Engineer: The target is the metal/formaldehyde-sensitive transcriptional repressor, a bacterial protein. The chemical problem is a mixed surface: greasy and aromatic side chains lie beside charged and polar ones. A binder has to cover the first without stranding the second. The 65-residue minibinder that serves as the first template has four helices.

Target sequence: MPHSPEDKKRAITRVRRIKGQAEALERAIDAGTDCAPLLQQIVALRGAANGLMTEVMESHLRETFGPNINPNDDRAHDENVEAIMKILRTYFK

Starting binder sequence: PETVAEFLRRYARTLPGDKRRALEILAEAADNLSPDELRAPIPEFTSPNVRELVEMAAAIMEANQ

Predicted starting complex, target first:
């Protein structure tokens, strides 16, 4: 889960967009909207959910490999890199 | 639609040196392993951030199957 206020805000902004799209979809179904436009709305909602997933991943990547403001953070990031390279290589060619 | 491996490679290009290589290795693992196979090394990592990263990749792979 993102810890920074900026990362949290970006994720919540995407969630709010998804919520709005879901509400619009509900209204469209209730109004009897034709299938083709309804499917386009569903595809857009799926795309918004994929965008949220990407944003959450990016937030975590920034936390794991992000800017090195503190020397202790530099060491932790380097240790993360070393662990990935060493351990994962033993599980595939 | 972008796979988790494609995303990891794209993000890796923004990183220098060993950080890029680490993410490229994870992307290759995501291309060649099942979600459960990718999870197998998780207990060997001491870093919570690395464990969560690998679990997130596996979970996304699983959701898209």
């Amino acid at each position: 889960m993102p810890h920074s206020p900026e990362d949290k805000k970006r994720a919540i902004t995407r969630v709010r967009r998804i919520k709005g799209q879901a509400e619009a979809l509900e209204r469209a179904i209730d109004a009897g909207t034709d299938c083709a436009p309804l499917l386009q709305q569903i595809v857009a909602l799926r795309g918004a959910a994929n965008g949220l997933m990407t944003e959450v991943m990016e937030s975590h990547l920034r936390e794991t490999f992000g800017p090195n403001i503190n020397p202790n953070d530099d060491r932790a990031h380097d240790e993360n890199v070393e662990a990935i390279m060493k351990i994962l290589r033993t599980y595939f060619k | 639609p972008e796979t988790v491996a494609e995303f990891l490679r794209r993000y890796a290009r923004t990183l220098p040196g060993d950080k890029r290589r680490a993410l490229e290795i994870l992307a290759e693992a995501a291309d060649n392993l099942s979600p459960d196979e990718l999870r197998a090394p998780i207990p060997e990592f001491t870093s919570p951030n690395v464990r969560e990263l690998v679990e997130m990749a596996a979970a996304i792979m699983e959701a898209n199957q």

Analyst: On the target, L61, F65, V81, I84 and L88 offer greasy surface, while N50, E58 and H60 bring polarity or charge. Binder helices 1, 2 and 4 supply most of the contacts. The structures and the affinity outcomes are all computed, so experiments could disagree with them.

Engineer: Start in helix 2 with A22K/L23V. Binder A22 sits against target V81 and I84, and L23 against L61 and F65. What does the variant do?

Analyst: Predicted affinity is far lower, so the template stays. The model no longer places the binder reliably, which leaves no new contacts to read. A long, charged lysine probably suits the greasy spot beside V81 and I84 badly, but L23V changes too, and the pair can't be separated.

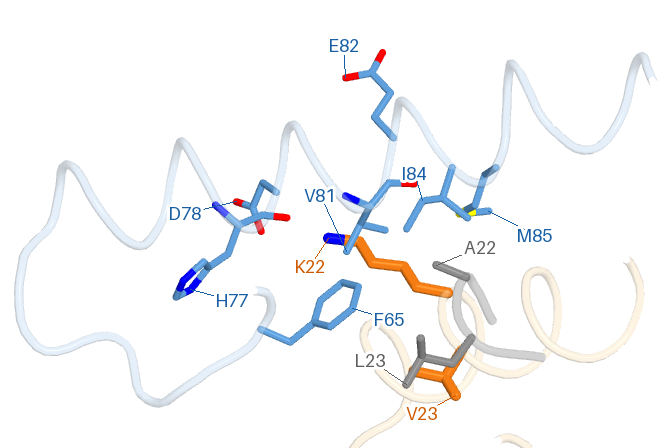
A22K/L23V laid onto the earlier design's pose, with old side chains gray, new ones orange and target residues including F65, V81, I84 and M85 blue. Throughout, dashed lines are the polar contacts of just the one model drawn; some don't hold up in repeat predictions, and the text doesn't count them.

Engineer: Next is P41Q, in helix 3. The proline rests on target L88 and Y91. What does an amide do there?

Analyst: Predicted affinity is essentially unchanged, and the template is kept. Q41 still touches L88 and gains a hydrogen bond to Y91, but binder E44 loses its own bond to Y91. One polar contact replacing another may be why little changes. Nearby, R21 gains M85 and L33 gains Y91, while L26 loses L88 and A29 loses F92.

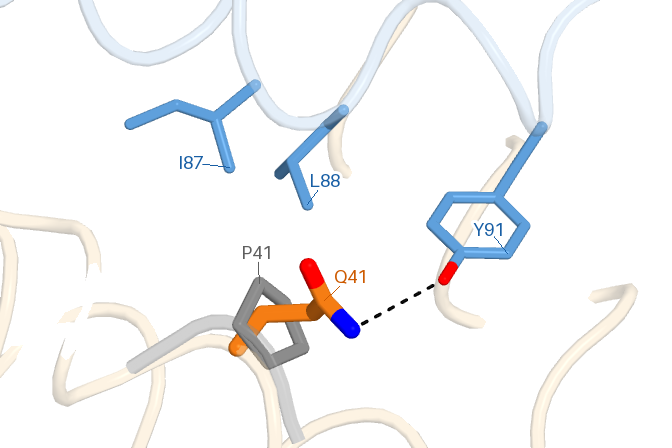
Close-up of P41Q with target residues I87, L88 and Y91.

Engineer: Now both ends of the chain: P1D/N64Q. Neither P1 nor N64, near the end of helix 4, has a lasting target contact in the template.

Analyst: Predicted affinity again stays about level, so neither edit is carried forward. D1 forms a hydrogen bond to target N50, while Q64 still finds no stable partner. A single new polar contact near the chain end may simply add too little to register.

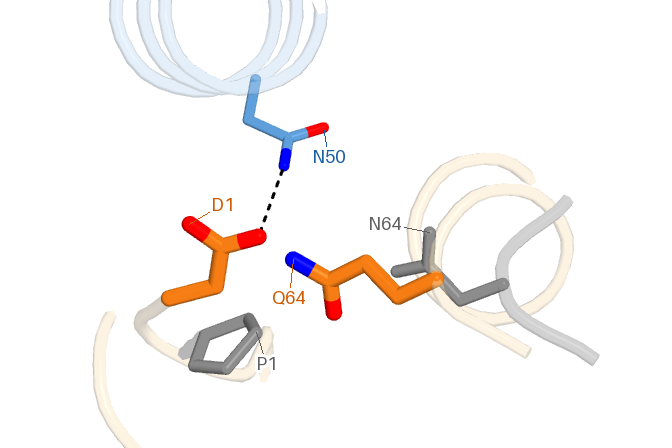
Close-up of P1D/N64Q near target residue N50.

Engineer: P1D returns, this time with F7A. In helix 1, F7 covers target T54, M57, E58 and L61, so alanine removes a large aromatic ring.

Analyst: Predicted affinity is higher, and P1D/F7A becomes the template. A7 keeps only slight contact with T54 and M57, but its neighbours take up new roles: L8 reaches M57 and L61, and R10 forms a salt bridge with E58. That pairing of opposite charges may help repay the lost ring. D1 again bonds to N50, while E52 loses its bond to the backbone of M1. The gain belongs to the pair, since F7A isn't tested alone.

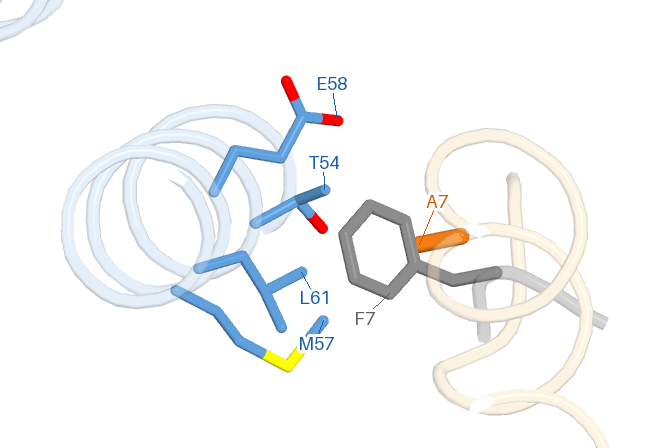
Close-up of F7A with target residues T54, M57, E58 and L61.

Engineer: With D1 and A7 in place, try N64Q by itself. N64 now grazes target R46, N50 and M53.

Analyst: Predicted affinity is higher, and Q64 joins the template. The glutamine packs on N50 and hydrogen-bonds to it, and the backbone of E2 bonds to N50 as well. Glutamine is one carbon longer than asparagine, which likely helps it reach. On the starting template Q64 made no such contact, so its value seems to depend on its surroundings.

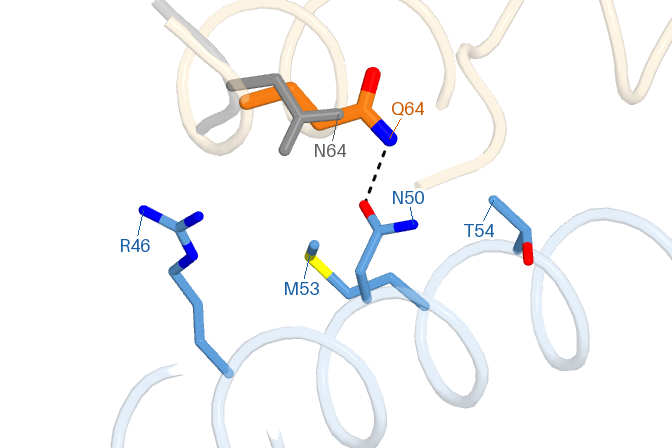
Close-up of N64Q with target residues R46, N50, M53 and T54.

Engineer: Back to helix 2 for L26I/E28P. L26 packs on target L88, and E28 lightly touches F92.

Analyst: Predicted affinity is far lower, and the template stands. The binding pose becomes unreliable, so the contacts can't show what fails. Proline tends to disrupt a helix, which makes E28P a likely culprit, though L26I is never separated from it.

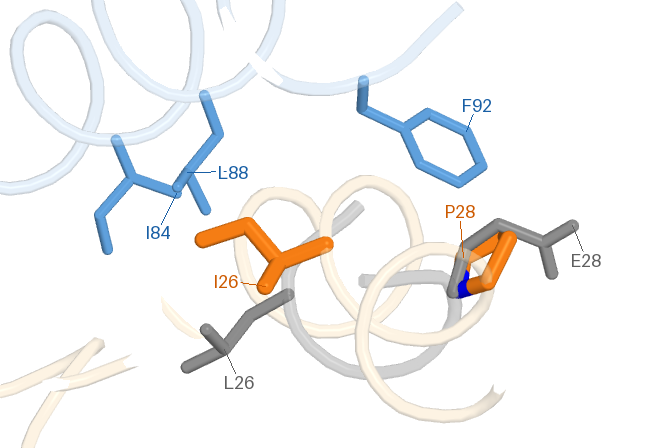
L26I/E28P laid onto the earlier design's pose, with target residues I84, L88 and F92.

Engineer: Then P16G/L23A. P16 is in the loop before helix 2 and has no steady target contact; L23 packs on L61 and F65.

Analyst: Predicted affinity is far lower, and both edits are dropped. Again the model settles on no dependable pose. Alanine offers less greasy surface than leucine, but without a pose the contacts neither confirm that as the cause nor separate the two edits.

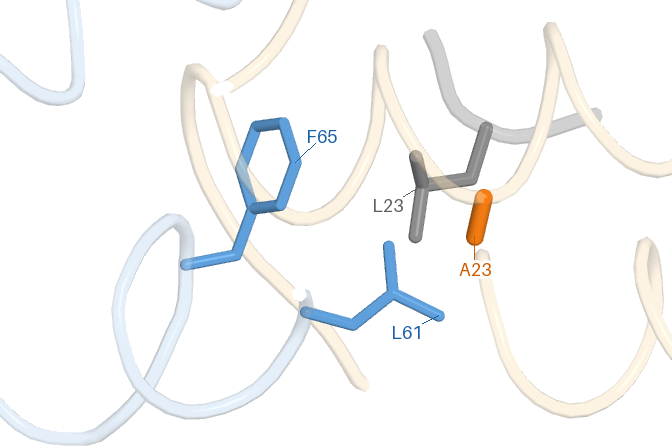
L23A laid onto the earlier design's pose, with target residues L61 and F65.

Engineer: A22I brings greasy bulk without lysine's charge. Does V81 and I84's neighbour tolerate that?

Analyst: No: predicted affinity is far lower, and A22 remains. The pose is lost here too. Isoleucine is greasy like its target neighbours, so size is the likelier problem, with alanine perhaps filling all the room there is.

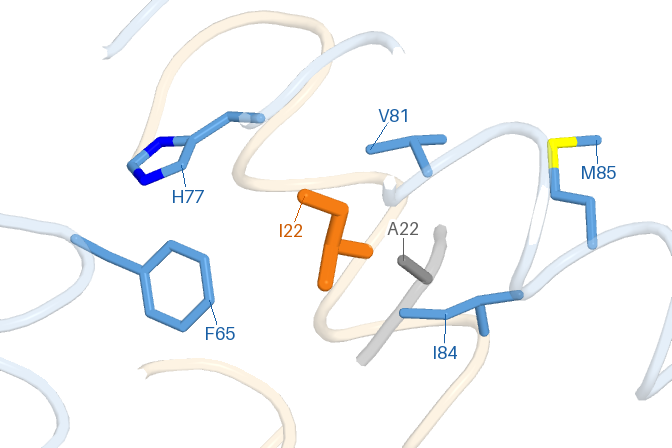
Close-up of A22I with target residues F65, H77, V81, I84 and M85.

Engineer: P16G comes back with D18E. D18, early in helix 2, makes slight contact with target V81 and M85.

Analyst: Predicted affinity is about the same, so the template doesn't change. E18 touches the same two residues just as lightly, and G16 still touches nothing steadily. Aspartate and glutamate share a charge and differ by one carbon, which fits the small effect. Elsewhere L15 loses F65, and Q64 loses its packing on N50.

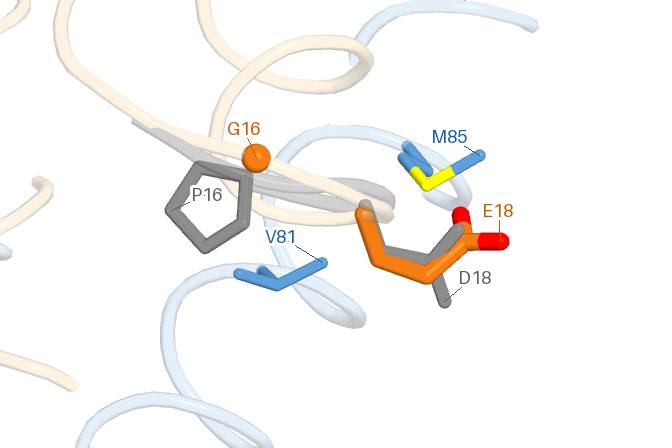
Close-up of D18E/P16G with target residues V81 and M85.

Engineer: E28F puts an aromatic ring beside target F92, where the glutamate has only light contact.

Analyst: Predicted affinity is far lower, and E28 is retained. Two aromatic rings might look like a natural match, yet the model finds no trustworthy pose. The contacts therefore don't explain the loss.

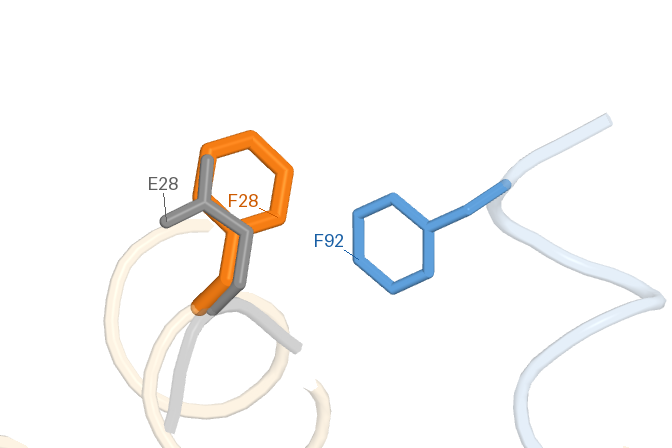
Close-up of E28F with target residue F92.

Engineer: Now E2I/A63I. The backbone of E2 hydrogen-bonds to target N50, and A63 in helix 4 packs on M53.

Analyst: Predicted affinity is far lower, so neither edit is kept. I2 packs on T54 instead of bonding to N50, while I63 stays on M53. D1 gains a bond to N50, but Q64 loses its own, V4 loses M57 and Y11 loses E58. A greasy side chain may be a poor fit beside polar N50, although the two edits can't be told apart.

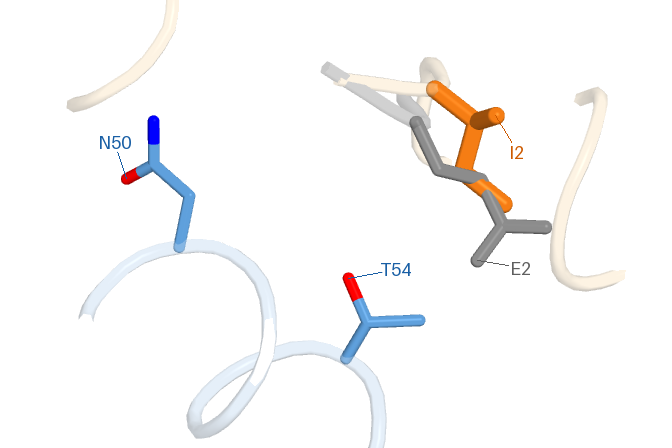
Close-up of E2I with target residues N50 and T54.

Engineer: K19E/P41G reverses a charge in helix 2 and trims helix 3. K19 bonds to the backbone of target F65 and packs on F65, H77 and V81; P41 packs on Y91.

Analyst: Predicted affinity is lower, and the template holds. E19 keeps F65 and bonds to H77 and the backbone of G66, but gives up V81. G41 has only a backbone hydrogen bond to Y91. V50 gains A83, while L26 loses L88 and E44 loses both I87 and its bond to Y91. The new polar contacts may not repay the lost greasy ones, and blame can't be divided between the edits.

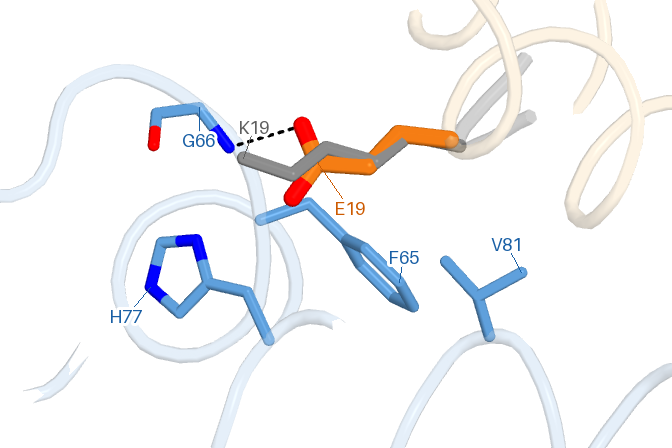
Close-up of K19E with target residues F65, G66, H77 and V81.

Engineer: A22F/L26M puts a still larger side chain at position 22, and a flexible one where L26 meets L88.

Analyst: Predicted affinity is far lower, and both residues revert. This time there are contacts to read: F22 packs on F65, V81, I84 and M85, and M26 keeps L88. But K19 loses V81 and its bond to the backbone of F65, and E2 loses its backbone bond to N50, though D1 gains one. The ring's bulk probably disturbs its neighbours. More contact at one position doesn't guarantee a better interface.

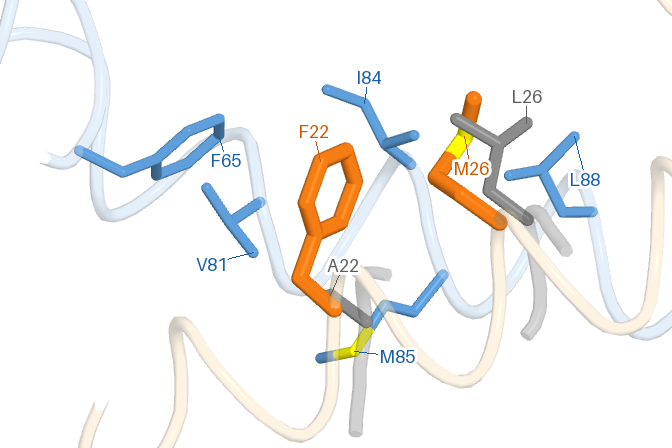
Close-up of A22F/L26M with target residues F65, V81, I84, M85 and L88.

Engineer: P41Q returns with A57V. A57, in helix 4, only grazes target M57.

Analyst: Predicted affinity is higher, and Q41 and V57 enter the template. The contacts don't explain why: Q41 trades Y91 for L88, V57 still only grazes M57, and D1, Y11 and L15 lose N50, E58 and F65 respectively. P41Q alone changed little on the starting template, so A57V may matter, but it isn't isolated.

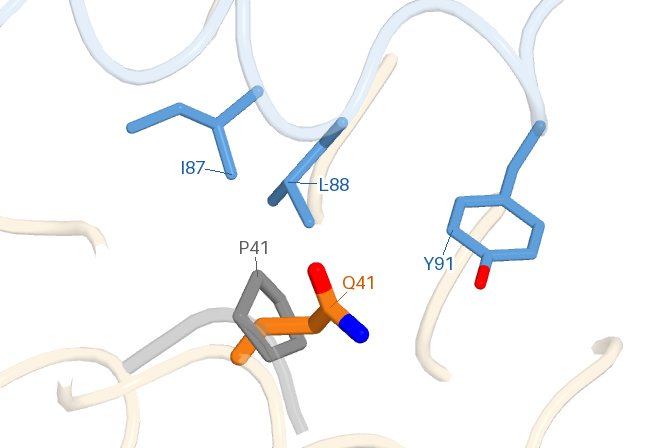
Close-up of P41Q with target residues I87, L88 and Y91.

Engineer: P16G/L23A gets a second look, now on a template carrying Q41 and V57.

Analyst: Predicted affinity is higher, and G16 and A23 are carried forward. A23 barely meets F65, but Y11, L15 and A22 all now pack on that ring. The smaller side chain may let its neighbours share F65. The same pair did badly on the earlier template, so the benefit depends on context, and G16's part remains unknown.

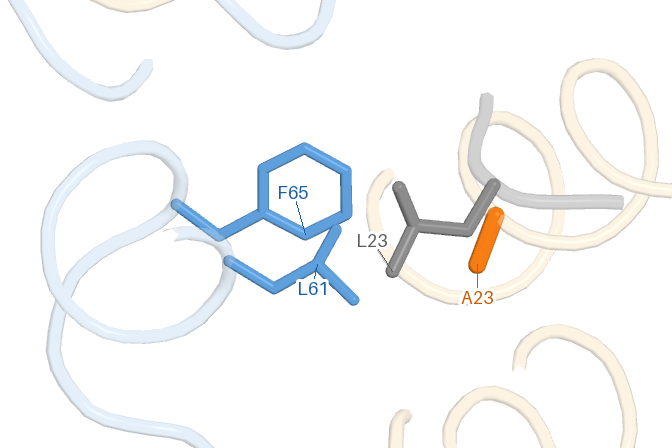
Close-up of L23A with target residues L61 and F65.

Engineer: At the end of helix 4, A63V/Q64Y. A63 packs on M53, and Q64 hydrogen-bonds to N50.

Analyst: Predicted affinity is far lower, and A63 and Q64 stay. V63 keeps M53, and Y64 packs on N50 and M53 but loses the hydrogen bond. E2's backbone bond to N50 goes too, while L53 gains T64. Packing a ring on polar N50 may not replace those bonds, though A63V could contribute.

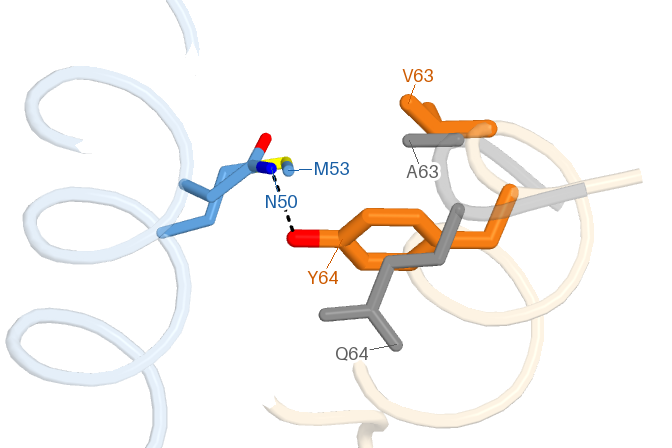
Close-up of Q64Y/A63V with target residues N50 and M53.

Engineer: E28D keeps the acid but shortens it. E28 now packs on target Y91 and F92.

Analyst: Predicted affinity is essentially unchanged, so E28 stays in the template. D28 holds F92 and loses Y91. Keeping the negative charge while removing one carbon is a mild change, consistent with the result.

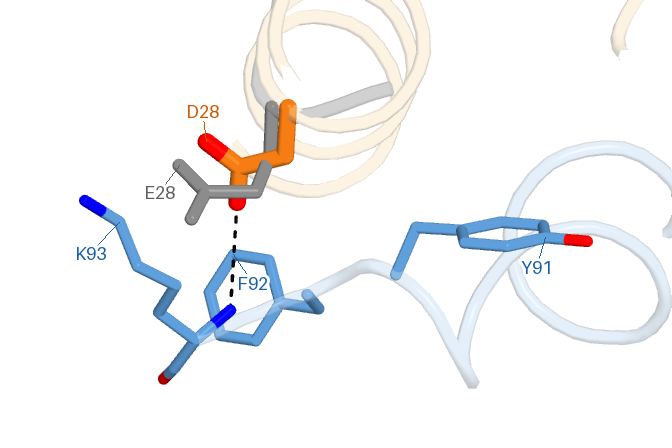
Close-up of E28D with target residues Y91, F92 and K93.

Engineer: Which design is best overall, then?

Analyst: The template that carries P1D/F7A/P16G/L23A/P41Q/A57V/N64Q. Its predicted affinity is far higher than the starting design's.

Final binder sequence: DETVAEALRRYARTLGGDKRRAAEILAEAADNLSPDELRAQIPEFTSPNVRELVEMVAAIMEAQQ

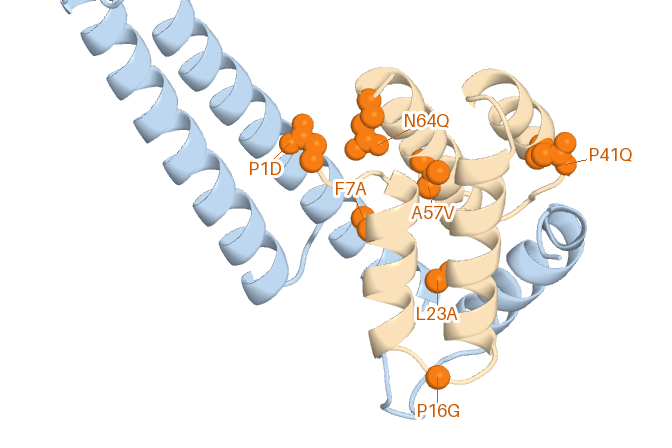
The whole final complex, target pale blue and binder pale orange, with side chains that differ from the start shown as orange spheres.

Engineer: What does this target want from a binder?

Analyst: In helix 2, the predictions favor a small residue at 22, against F65 and I84: lysine, isoleucine and phenylalanine all do badly there, though only isoleucine is tested alone. Alanine at 23 is favored only in the later template, alongside G16. Keep L26 on the greasy surface near I84, since both replacements come in failing pairs. At 28 an acid is the safe choice; phenylalanine fails alone, and proline fails in a pair. K19 suits the F65 backbone and D73, with the case against glutamate clouded by P41G.

In helix 1, A7 works alongside D1, with L8 covering M57 and L61 and R10 pairing with E58. In helix 4, Q64 gives N50 a polar partner, and A63 sits well on M53; larger residues there appear only in failing pairs. Glutamine at 41 is tolerated and keeps L88, while V57's share of the gain is unresolved. Overall, the predictions favor greasy cover for L61, F65, I84 and L88, polar partners for N50 and E58, and no extra bulk where a small residue already fits.